User: The target is an HTH merR-type domain-containing protein from the Terrabacteria group, possibly a single domain of it.

Target sequence: MYHIKEAAQLGHVSVRTLQYYDHIGLLVPHKADNGYRHYTNEDLDTLQTILYFKYLGFPLTTIGKLLVQSKDNRLPLLEDQLALLKSQRVQLDVLIATLQKTIQAQKEGILMPVYKKSLRDLPVTTVKSMNHKLVSFTEISLLMRR

Starting minibinder sequence: SPAELAERMRAVAASGDPALLEEMKREYEVAAEAFMAQADDDDEDEDEDTEEGRQRREMLDAMRDFYQAVLRSQ

The predicted pose of the binder on its target:
């Protein structure tokens, strides 16, 4: 039996993460009479499974389904995630190629008009993705004014 | 705002509508990750009688309700 601090240490997660998993019902440990959480070896195995799927990029709601479904019912969820990861790889390849062109232009002494053209030619989804990485529309606008 | 997000999550969860649940999944996952990333080195649940503590409990309950609604929707 492990207390919440020990379980968090073993799983390399915060105590808040385990409290959250318990609160939403994803991983519910036994409660002692004083209300303290006690994790079994089986609970730690479940935690490891959650972290494995989290590492593969599954959202928590999908991980919850994977935990309760039979092995035969998991396959569509696994295949959907694989397709998503492959799509993300393609998008990363586009970004890498764009940056390589920008670096080459910089090495040749061409002023940064290349990135201004690239922003104008980028699809809307790419601009949204940049904003999700903490690049606000205001920051993009300031770059465009330079 | 957090309060508006929590209210929307509870409403969508209560509806049980699979289309609304699907639309909100990304927003839920972002909120869940942000909540888990907040600093908290206390080892057990602490209920604070502050405005921040009340908002935290409301968000947690909304996220639980949404999570459970998604699981039930198949």
């Amino acid at each position: 039996m492990y207390h919440i601090k020990e379980a968090a240490q073993l799983g390399h997660v915060s105590v808040r993460t385990l409290q959250y998993y318990d609160h939403i019902g994803l991983l519910v440990p036994h409660k002692a009479d004083n209300g303290y959480r006690h994790y079994t070896n089986e609970d730690l195995d479940t935690l490891q499974t959650i972290l494995y799927f989290k590492y593969l990029g599954f959202p928590l709601t999908t991980i919850g389904k994977l935990l309760v479904q039979s092995k035969d019912n998991r396959l569509p969820l696994l295949e959907d995630q694989l397709a998503l990861l492959k799509s993300q790889r393609v998008q990363l390849d586009v970004l890498i190629a764009t940056l390589q062109k920008t670096i080459q232009a910089q090495k040749e002494g061409i002023l940064m008009p290349v990135y201004k053209k690239s922003l104008r030619d980028l699809p809307v989804t790419t601009v949204k993705s940049m904003n999700h990485k903490l690049v606000s529309f205001t920051e993009i606008s300031l770059l465009m004014r330079r | 705002s957090p309060a508006e997000l929590a209210e929307r999550m509870r409403a969508v969860a209560a509806s049980g509508d699979p289309a609304l649940l699907e639309e909100m999944k990304r927003e839920y996952e972002v909120a869940a990750e942000a909540f888990m990333a907040q600093a908290d080195d206390d080892d057990e649940d602490e209920d604070e009688d502050t405005e921040e503590g009340r908002q935290r409990r409301e968000m947690l309950d909304a996220m639980r309700d949404f999570y459970q609604a998604v699981l039930r929707s198949q």

Expert: All the structures and binding effects discussed here are computed, not measured.

User: Would the binder with Met36Arg + Gln74Tyr bind better or worse than the starting design?

Expert: Far worse, by prediction. Met36, in the binder's second helix, rests against target Thr17 and Tyr20, while loop residue Gln74 only grazes the target. The variant has no reliable pose. A charge may suit that uncharged patch poorly, but either swap could be responsible.

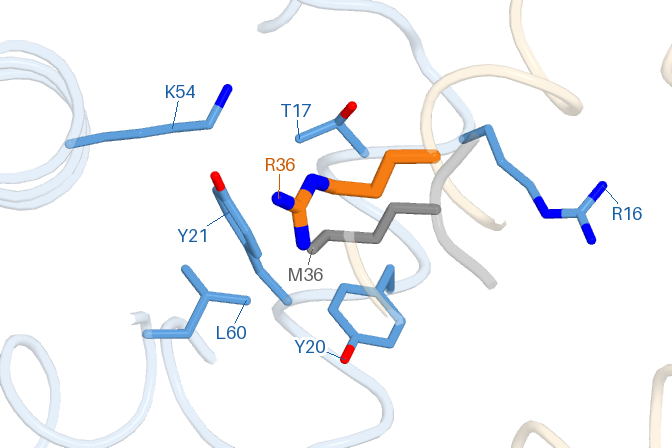
Met36Arg near target Thr17 and Tyr20, with the old side chain gray, the new one orange and target residues blue. The close-ups each come from a single predicted structure, whose polar contacts are dashed; the text goes by what most predictions agree on, which may be fewer bonds.

User: Does Arg56Leu + Tyr67Leu improve on the start?

Expert: No, predicted binding declines sharply. Both sit in the binder's third helix, Arg56 near the like-charged target Arg16, and Tyr67 against target Ile24, Leu26 and Thr61. The model cannot place this variant confidently, so contacts offer no explanation.

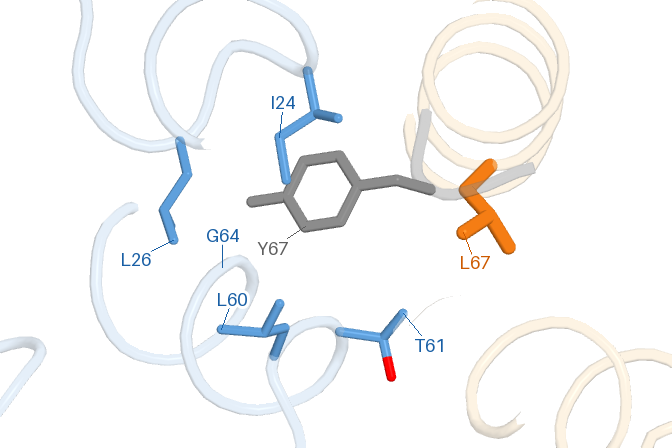
Tyr67Leu laid onto the earlier pose, beside target Ile24, Leu26 and Thr61.

User: Is Asp40Gln + Tyr67His predicted to be the better binder?

Expert: No, it is predicted worse than the start. In the binder's loop, Asp40 forms a salt bridge with target Arg16, which neutral glutamine hardly reaches, although binder Glu46 picks up a bridge there. His67 keeps target Ile24 and Thr61 but trades Leu26 for Leu60. The lost charge or the more polar ring could account for the drop.

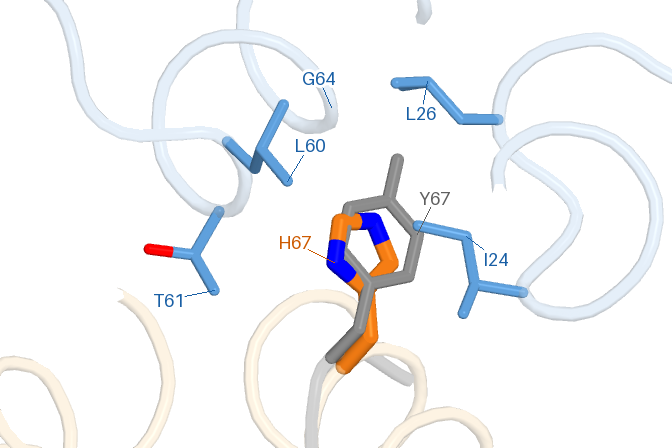
Tyr67His among target Ile24, Leu26, Leu60 and Thr61.

User: Does Ala32Ser + Met63Ser do anything to binding?

Expert: Yes, it strengthens predicted binding, making this the best design so far. These positions, in the second and third helices, both touch target Tyr20 before and after. Binder Met36 now also reaches target Tyr21, and Gln74 meets target Lys65. Small polar side chains may let the helices settle around Tyr20, though neither swap can be credited alone.

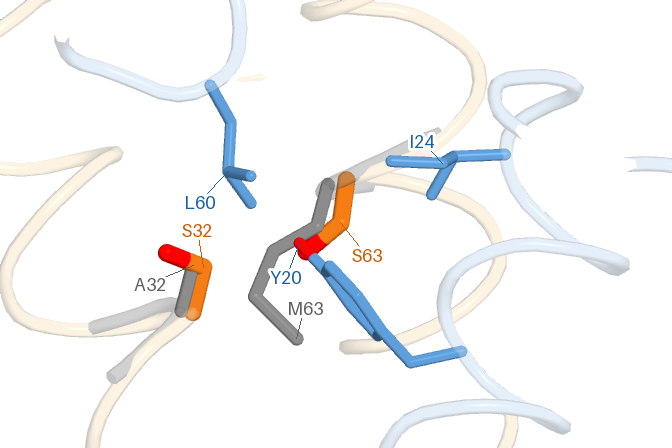
Ala32Ser + Met63Ser around target Tyr20.

User: With both serines carried forward, how does Ser63Val + Val70Asn fare?

Expert: It fares far worse in the prediction. Val63 still touches target Tyr20, and Asn70, in the third helix, still touches target Thr61. However, binder Tyr28 loses its hydrogen bond to Tyr20, and binder Glu29 loses contacts with target Leu60 and the Thr61 backbone. A polar amide may be a poor substitute for valine's nonpolar packing.

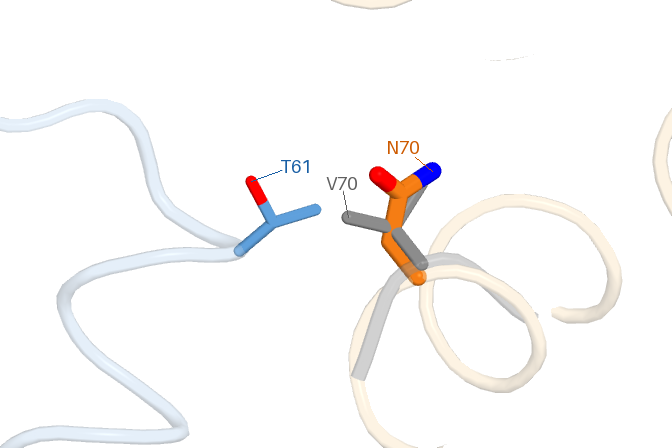
Val70Asn beside target Thr61, with the old binder laid onto the new pose.

User: Would Asp61His + Val70Asp bind better or worse than the best design so far?

Expert: Much worse, the model says. In the third helix, Asp61 hydrogen-bonds to target His23, which the new histidine scarcely contacts. Asp70 gains a hydrogen bond to target Thr61 and a salt bridge to target Lys65, yet these do not rescue the pair. Both polar replacements of Val70 accompany large losses, suggesting a nonpolar preference, though neither is tested alone.

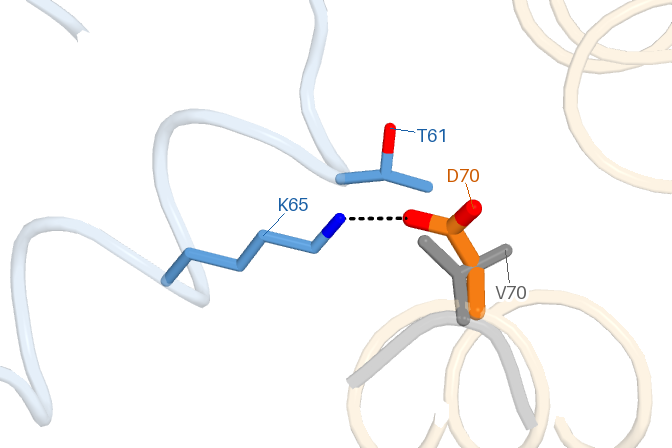
Val70Asp with target Thr61 and Lys65.

User: Does Met36Leu + Tyr67Leu improve binding?

Expert: No, predicted binding is on a par with the best design so far. Leu36 keeps target Thr17 and Tyr20 but loses Tyr21 and a backbone hydrogen bond to Ser14. Leu67 keeps target Ile24, Leu26 and Thr61, losing Gly64. Hydrophobic packing seems sufficient at both sites, so the second step's collapse probably involves Arg56Leu or that particular combination.

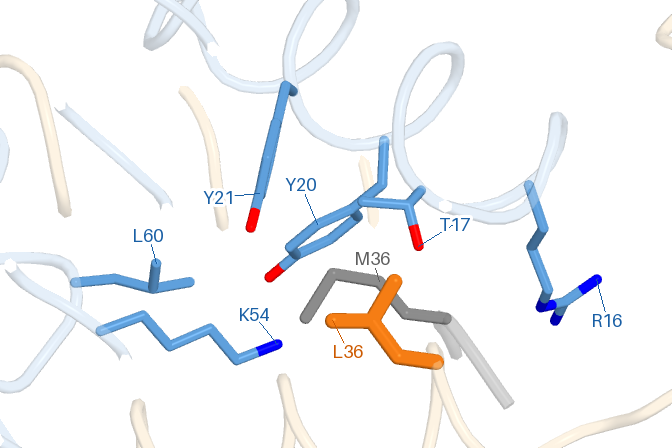
Met36Leu near target Thr17, Tyr20 and Tyr21.

User: Is Tyr67Lys + Gln74Asp predicted to bind better?

Expert: No, far worse, and no dependable pose emerges. Tyr67 covers a largely nonpolar patch around target Ile24 and Leu26, where lysine's charge would plausibly be costly to bury. Gln74, which lies against target Lys65, changes too, so the cause stays uncertain.

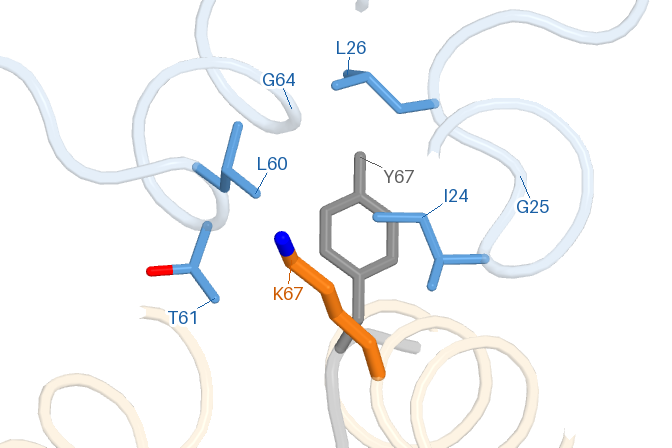
Tyr67Lys laid onto the earlier pose, near target Ile24, Leu26 and Thr61.

User: Does Tyr28Phe + Gln38Glu have any effect?

Expert: Yes, predicted binding strengthens, and this becomes the best design so far. Phe28, in the second helix, stays against target Thr61. Without a hydroxyl it cannot hydrogen-bond to target Tyr20, but binder Ser32 takes that role. In the loop, Gln38 only brushes target Arg16, whereas Glu38 lies against it and forms a salt bridge. Binder Asp40 also bonds to the Arg16 backbone, and Glu44 pairs with target Arg37. Charge matching may help, but the swaps share the credit.

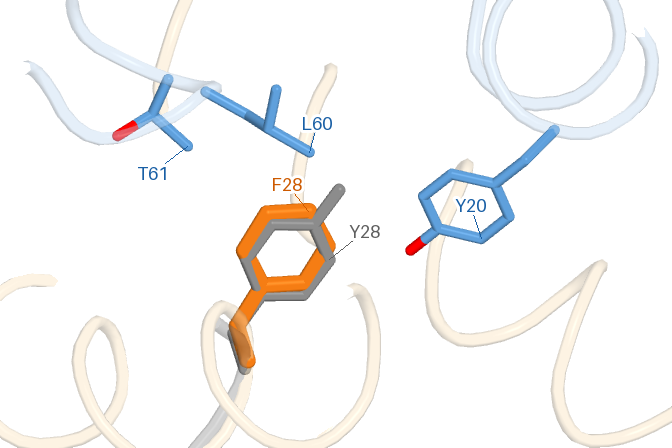
Tyr28Phe near target Tyr20 and Thr61, with the old binder laid onto the new pose.

User: Building on those swaps, how does Ser32Gln + Arg56Glu fare?

Expert: It is predicted to fare worse. Glu56 turns a likely repulsion with target Arg16 into a salt bridge. Gln32, however, loses serine's hydrogen bond to target Tyr20 while reaching target Leu60. Binder Glu33 also loses its bridge to target Lys54, and Asp40 its hydrogen bonds to the target backbone. The longer glutamine may disturb a close fit.

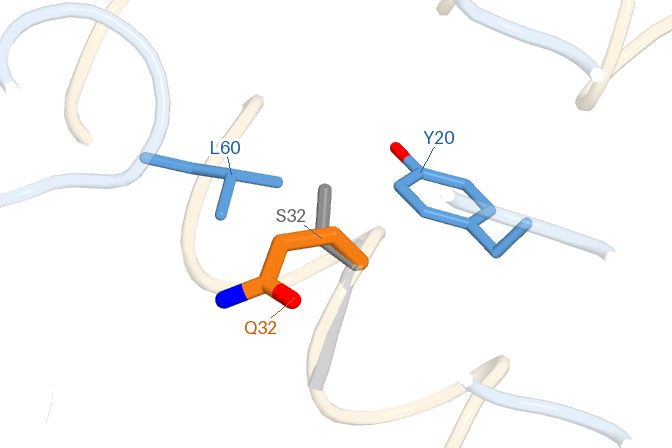
Ser32Gln between target Tyr20 and Leu60.

User: Would Met36Asp + Glu38Asp bind better or worse?

Expert: Far worse than the best design so far, by prediction. Asp36 hydrogen-bonds to target Thr17 but gives up methionine's packing against Thr17, Tyr20 and Tyr21. Asp38 keeps its charge yet, one carbon shorter, loses the bridge to target Arg16. Binder Phe35 and Asp40 lose contacts with that arginine as well. As with arginine earlier, a charge at binder position 36 looks unwelcome.

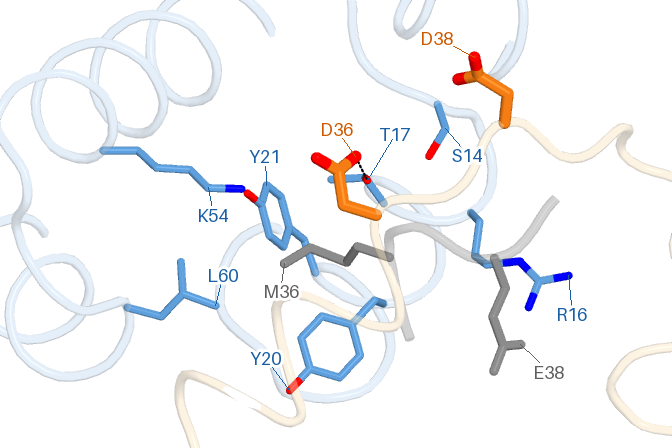
Met36Asp + Glu38Asp near target Ser14, Arg16, Thr17 and Tyr20.

User: Does Glu38Gln + Asp41Asn improve binding?

Expert: No, computed binding is about level. Both loop residues lose their salt bridges to target Arg16 but lie against it as amides, and Asn41 hydrogen-bonds to target Gln19. These contacts may compensate, which cautions against attributing the earlier gain to Glu38's charge alone.

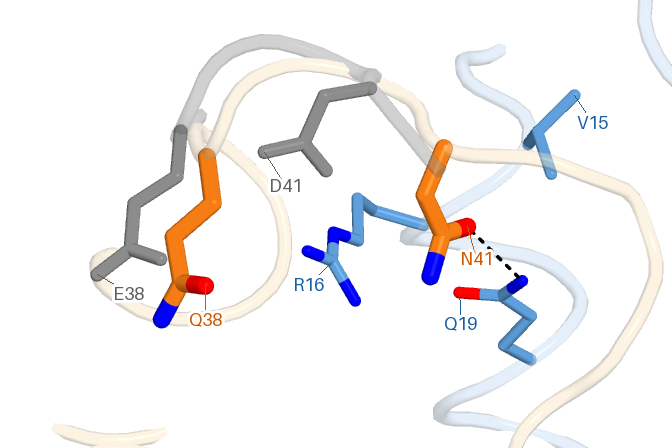
Glu38Gln + Asp41Asn beside target Arg16 and Gln19.

User: Is Ala39Glu + Tyr67Leu predicted to be the better binder?

Expert: No, it is predicted comparable. Loop residue Ala39 makes a backbone hydrogen bond to target Arg16, while Glu39 makes only glancing contact despite its opposite charge. Leu67 holds target Ile24 and Thr61 but lets go of Leu26 and Gly64. Again, binder position 67 seems able to manage without an aromatic ring.

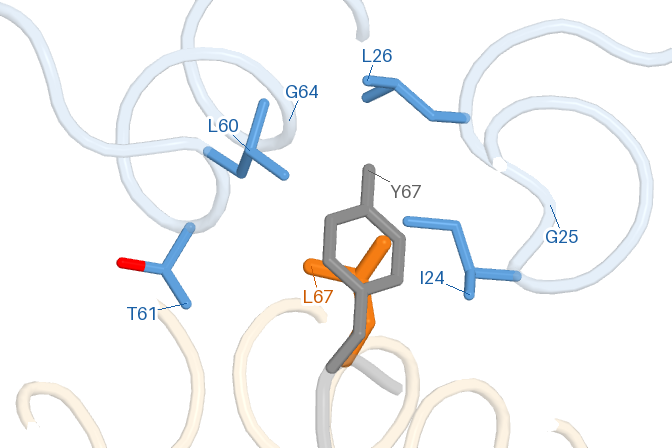
Tyr67Leu near target Ile24, Leu26 and Thr61.

User: Does Met36Val + Arg56Glu change binding at all?

Expert: Not really, the predicted effect is neutral. Like leucine, Val36 keeps target Thr17 and Tyr20 while losing Tyr21 and the bond to Ser14. Glu56 again bridges to target Arg16, with no net gain. Since it is tolerated here, Ser32Gln becomes the likelier cause of the tenth step's decline.

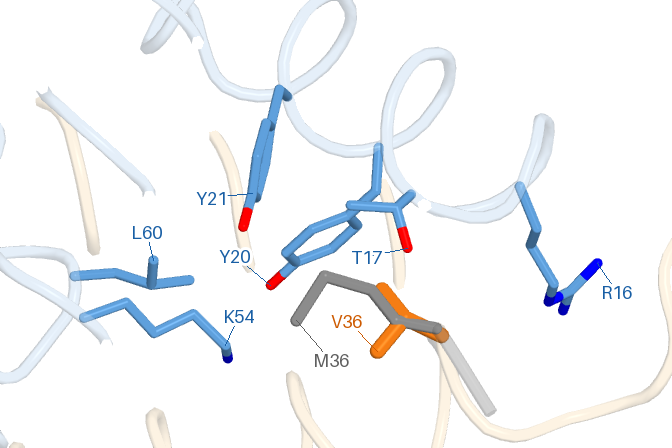
Met36Val near target Thr17, Tyr20 and Tyr21.

User: How does Ser32Gln + Glu44Asp fare against the best design so far?

Expert: It fares worse in the model. Asp44, in the loop, preserves glutamate's salt bridge to target Arg37. Gln32 once more touches target Leu60 and loses the hydrogen bond to Tyr20. Two declines with different partner swaps suggest that binder position 32 suits a small side chain.

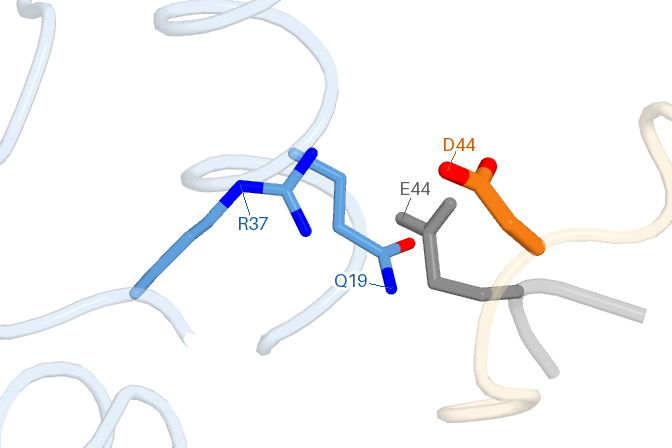
Glu44Asp near target Gln19 and Arg37.

User: Would Glu44Met + Ser63Thr bind better or worse?

Expert: Neither; the prediction is about the same. Met44 exchanges the bridge to target Arg37 for packing along target Arg16, Gln19, Tyr20 and His23. Thr63 stays on Tyr20 and adds a hydrogen bond, while binder Phe35 loses Arg16. Gains and losses may cancel. Threonine resembles valine in shape, so bulk at binder position 63 is unlikely to explain the fifth step by itself.

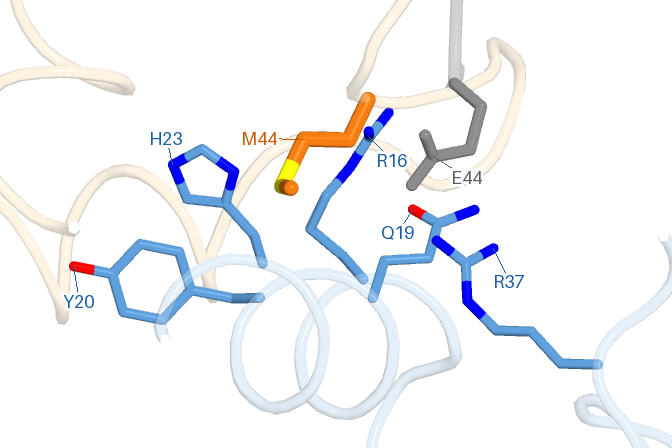
Glu44Met among target Arg16, Gln19, Tyr20, His23 and Arg37.

User: Does Glu29Ser + Val30His improve binding?

Expert: No, predicted binding declines. Both sit in the second helix, where position 30 has no consistent target contact either way. Ser29 keeps target Pro59 and the hydrogen bond to the Leu60 backbone, but loses glutamate's packing on Leu60. The shorter side chain may cover too little, although an indirect effect of His30 remains possible.

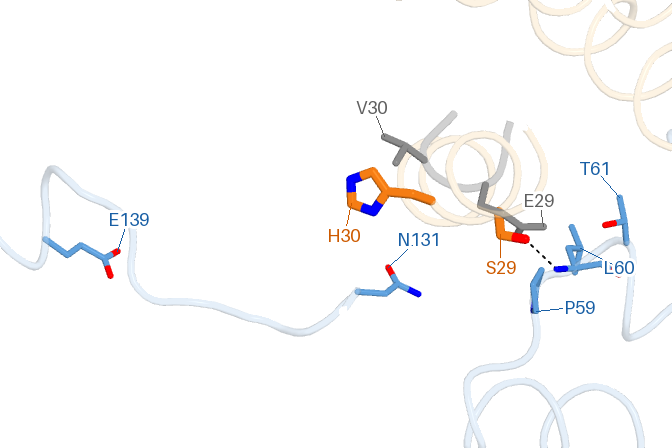
Glu29Ser + Val30His with target Pro59, Leu60 and Thr61.

User: Which design is best overall?

Expert: The one carrying Tyr28Phe + Ala32Ser + Gln38Glu + Met63Ser. It is predicted to bind far better than the start, with a confidently modelled interface.

Final sequence: SPAELAERMRAVAASGDPALLEEMKREFEVASEAFMAEADDDDEDEDEDTEEGRQRREMLDASRDFYQAVLRSQ

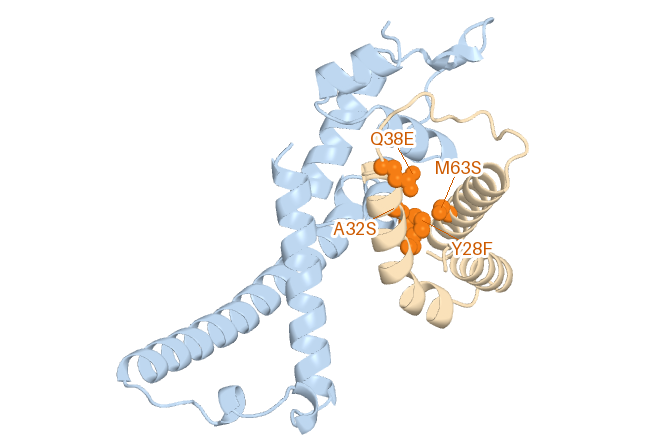
The final complex, with the target pale blue, the binder pale orange and side chains that differ from the start as orange spheres.

User: What does this target want from a binder?

Expert: The predictions favor two helices packed around target Tyr20, Ile24 and Thr61, with a polar, acidic loop near target Arg16. Because the swaps come in pairs, single-position preferences are inferences.

On the binder, they favor a hydrophobic side chain at 36 (methionine, leucine or valine), tyrosine or leucine at 67, and valine at 70. Beside target Tyr20, serine suits binder position 32, and serine or threonine suits 63. Binder Phe28 and Glu29 cover the target's Pro59 to Thr61 stretch. Glutamate or glutamine at 38 reaches target Arg16, and Asp40 and Asp61 appear worth keeping.

The predictions argue against charges at binder position 36, lysine or histidine at 67, polar residues at 70, glutamine at 32, and shortening 29 or 38. A new salt bridge does not reliably improve predicted binding, and preserving the close packing seems to matter more.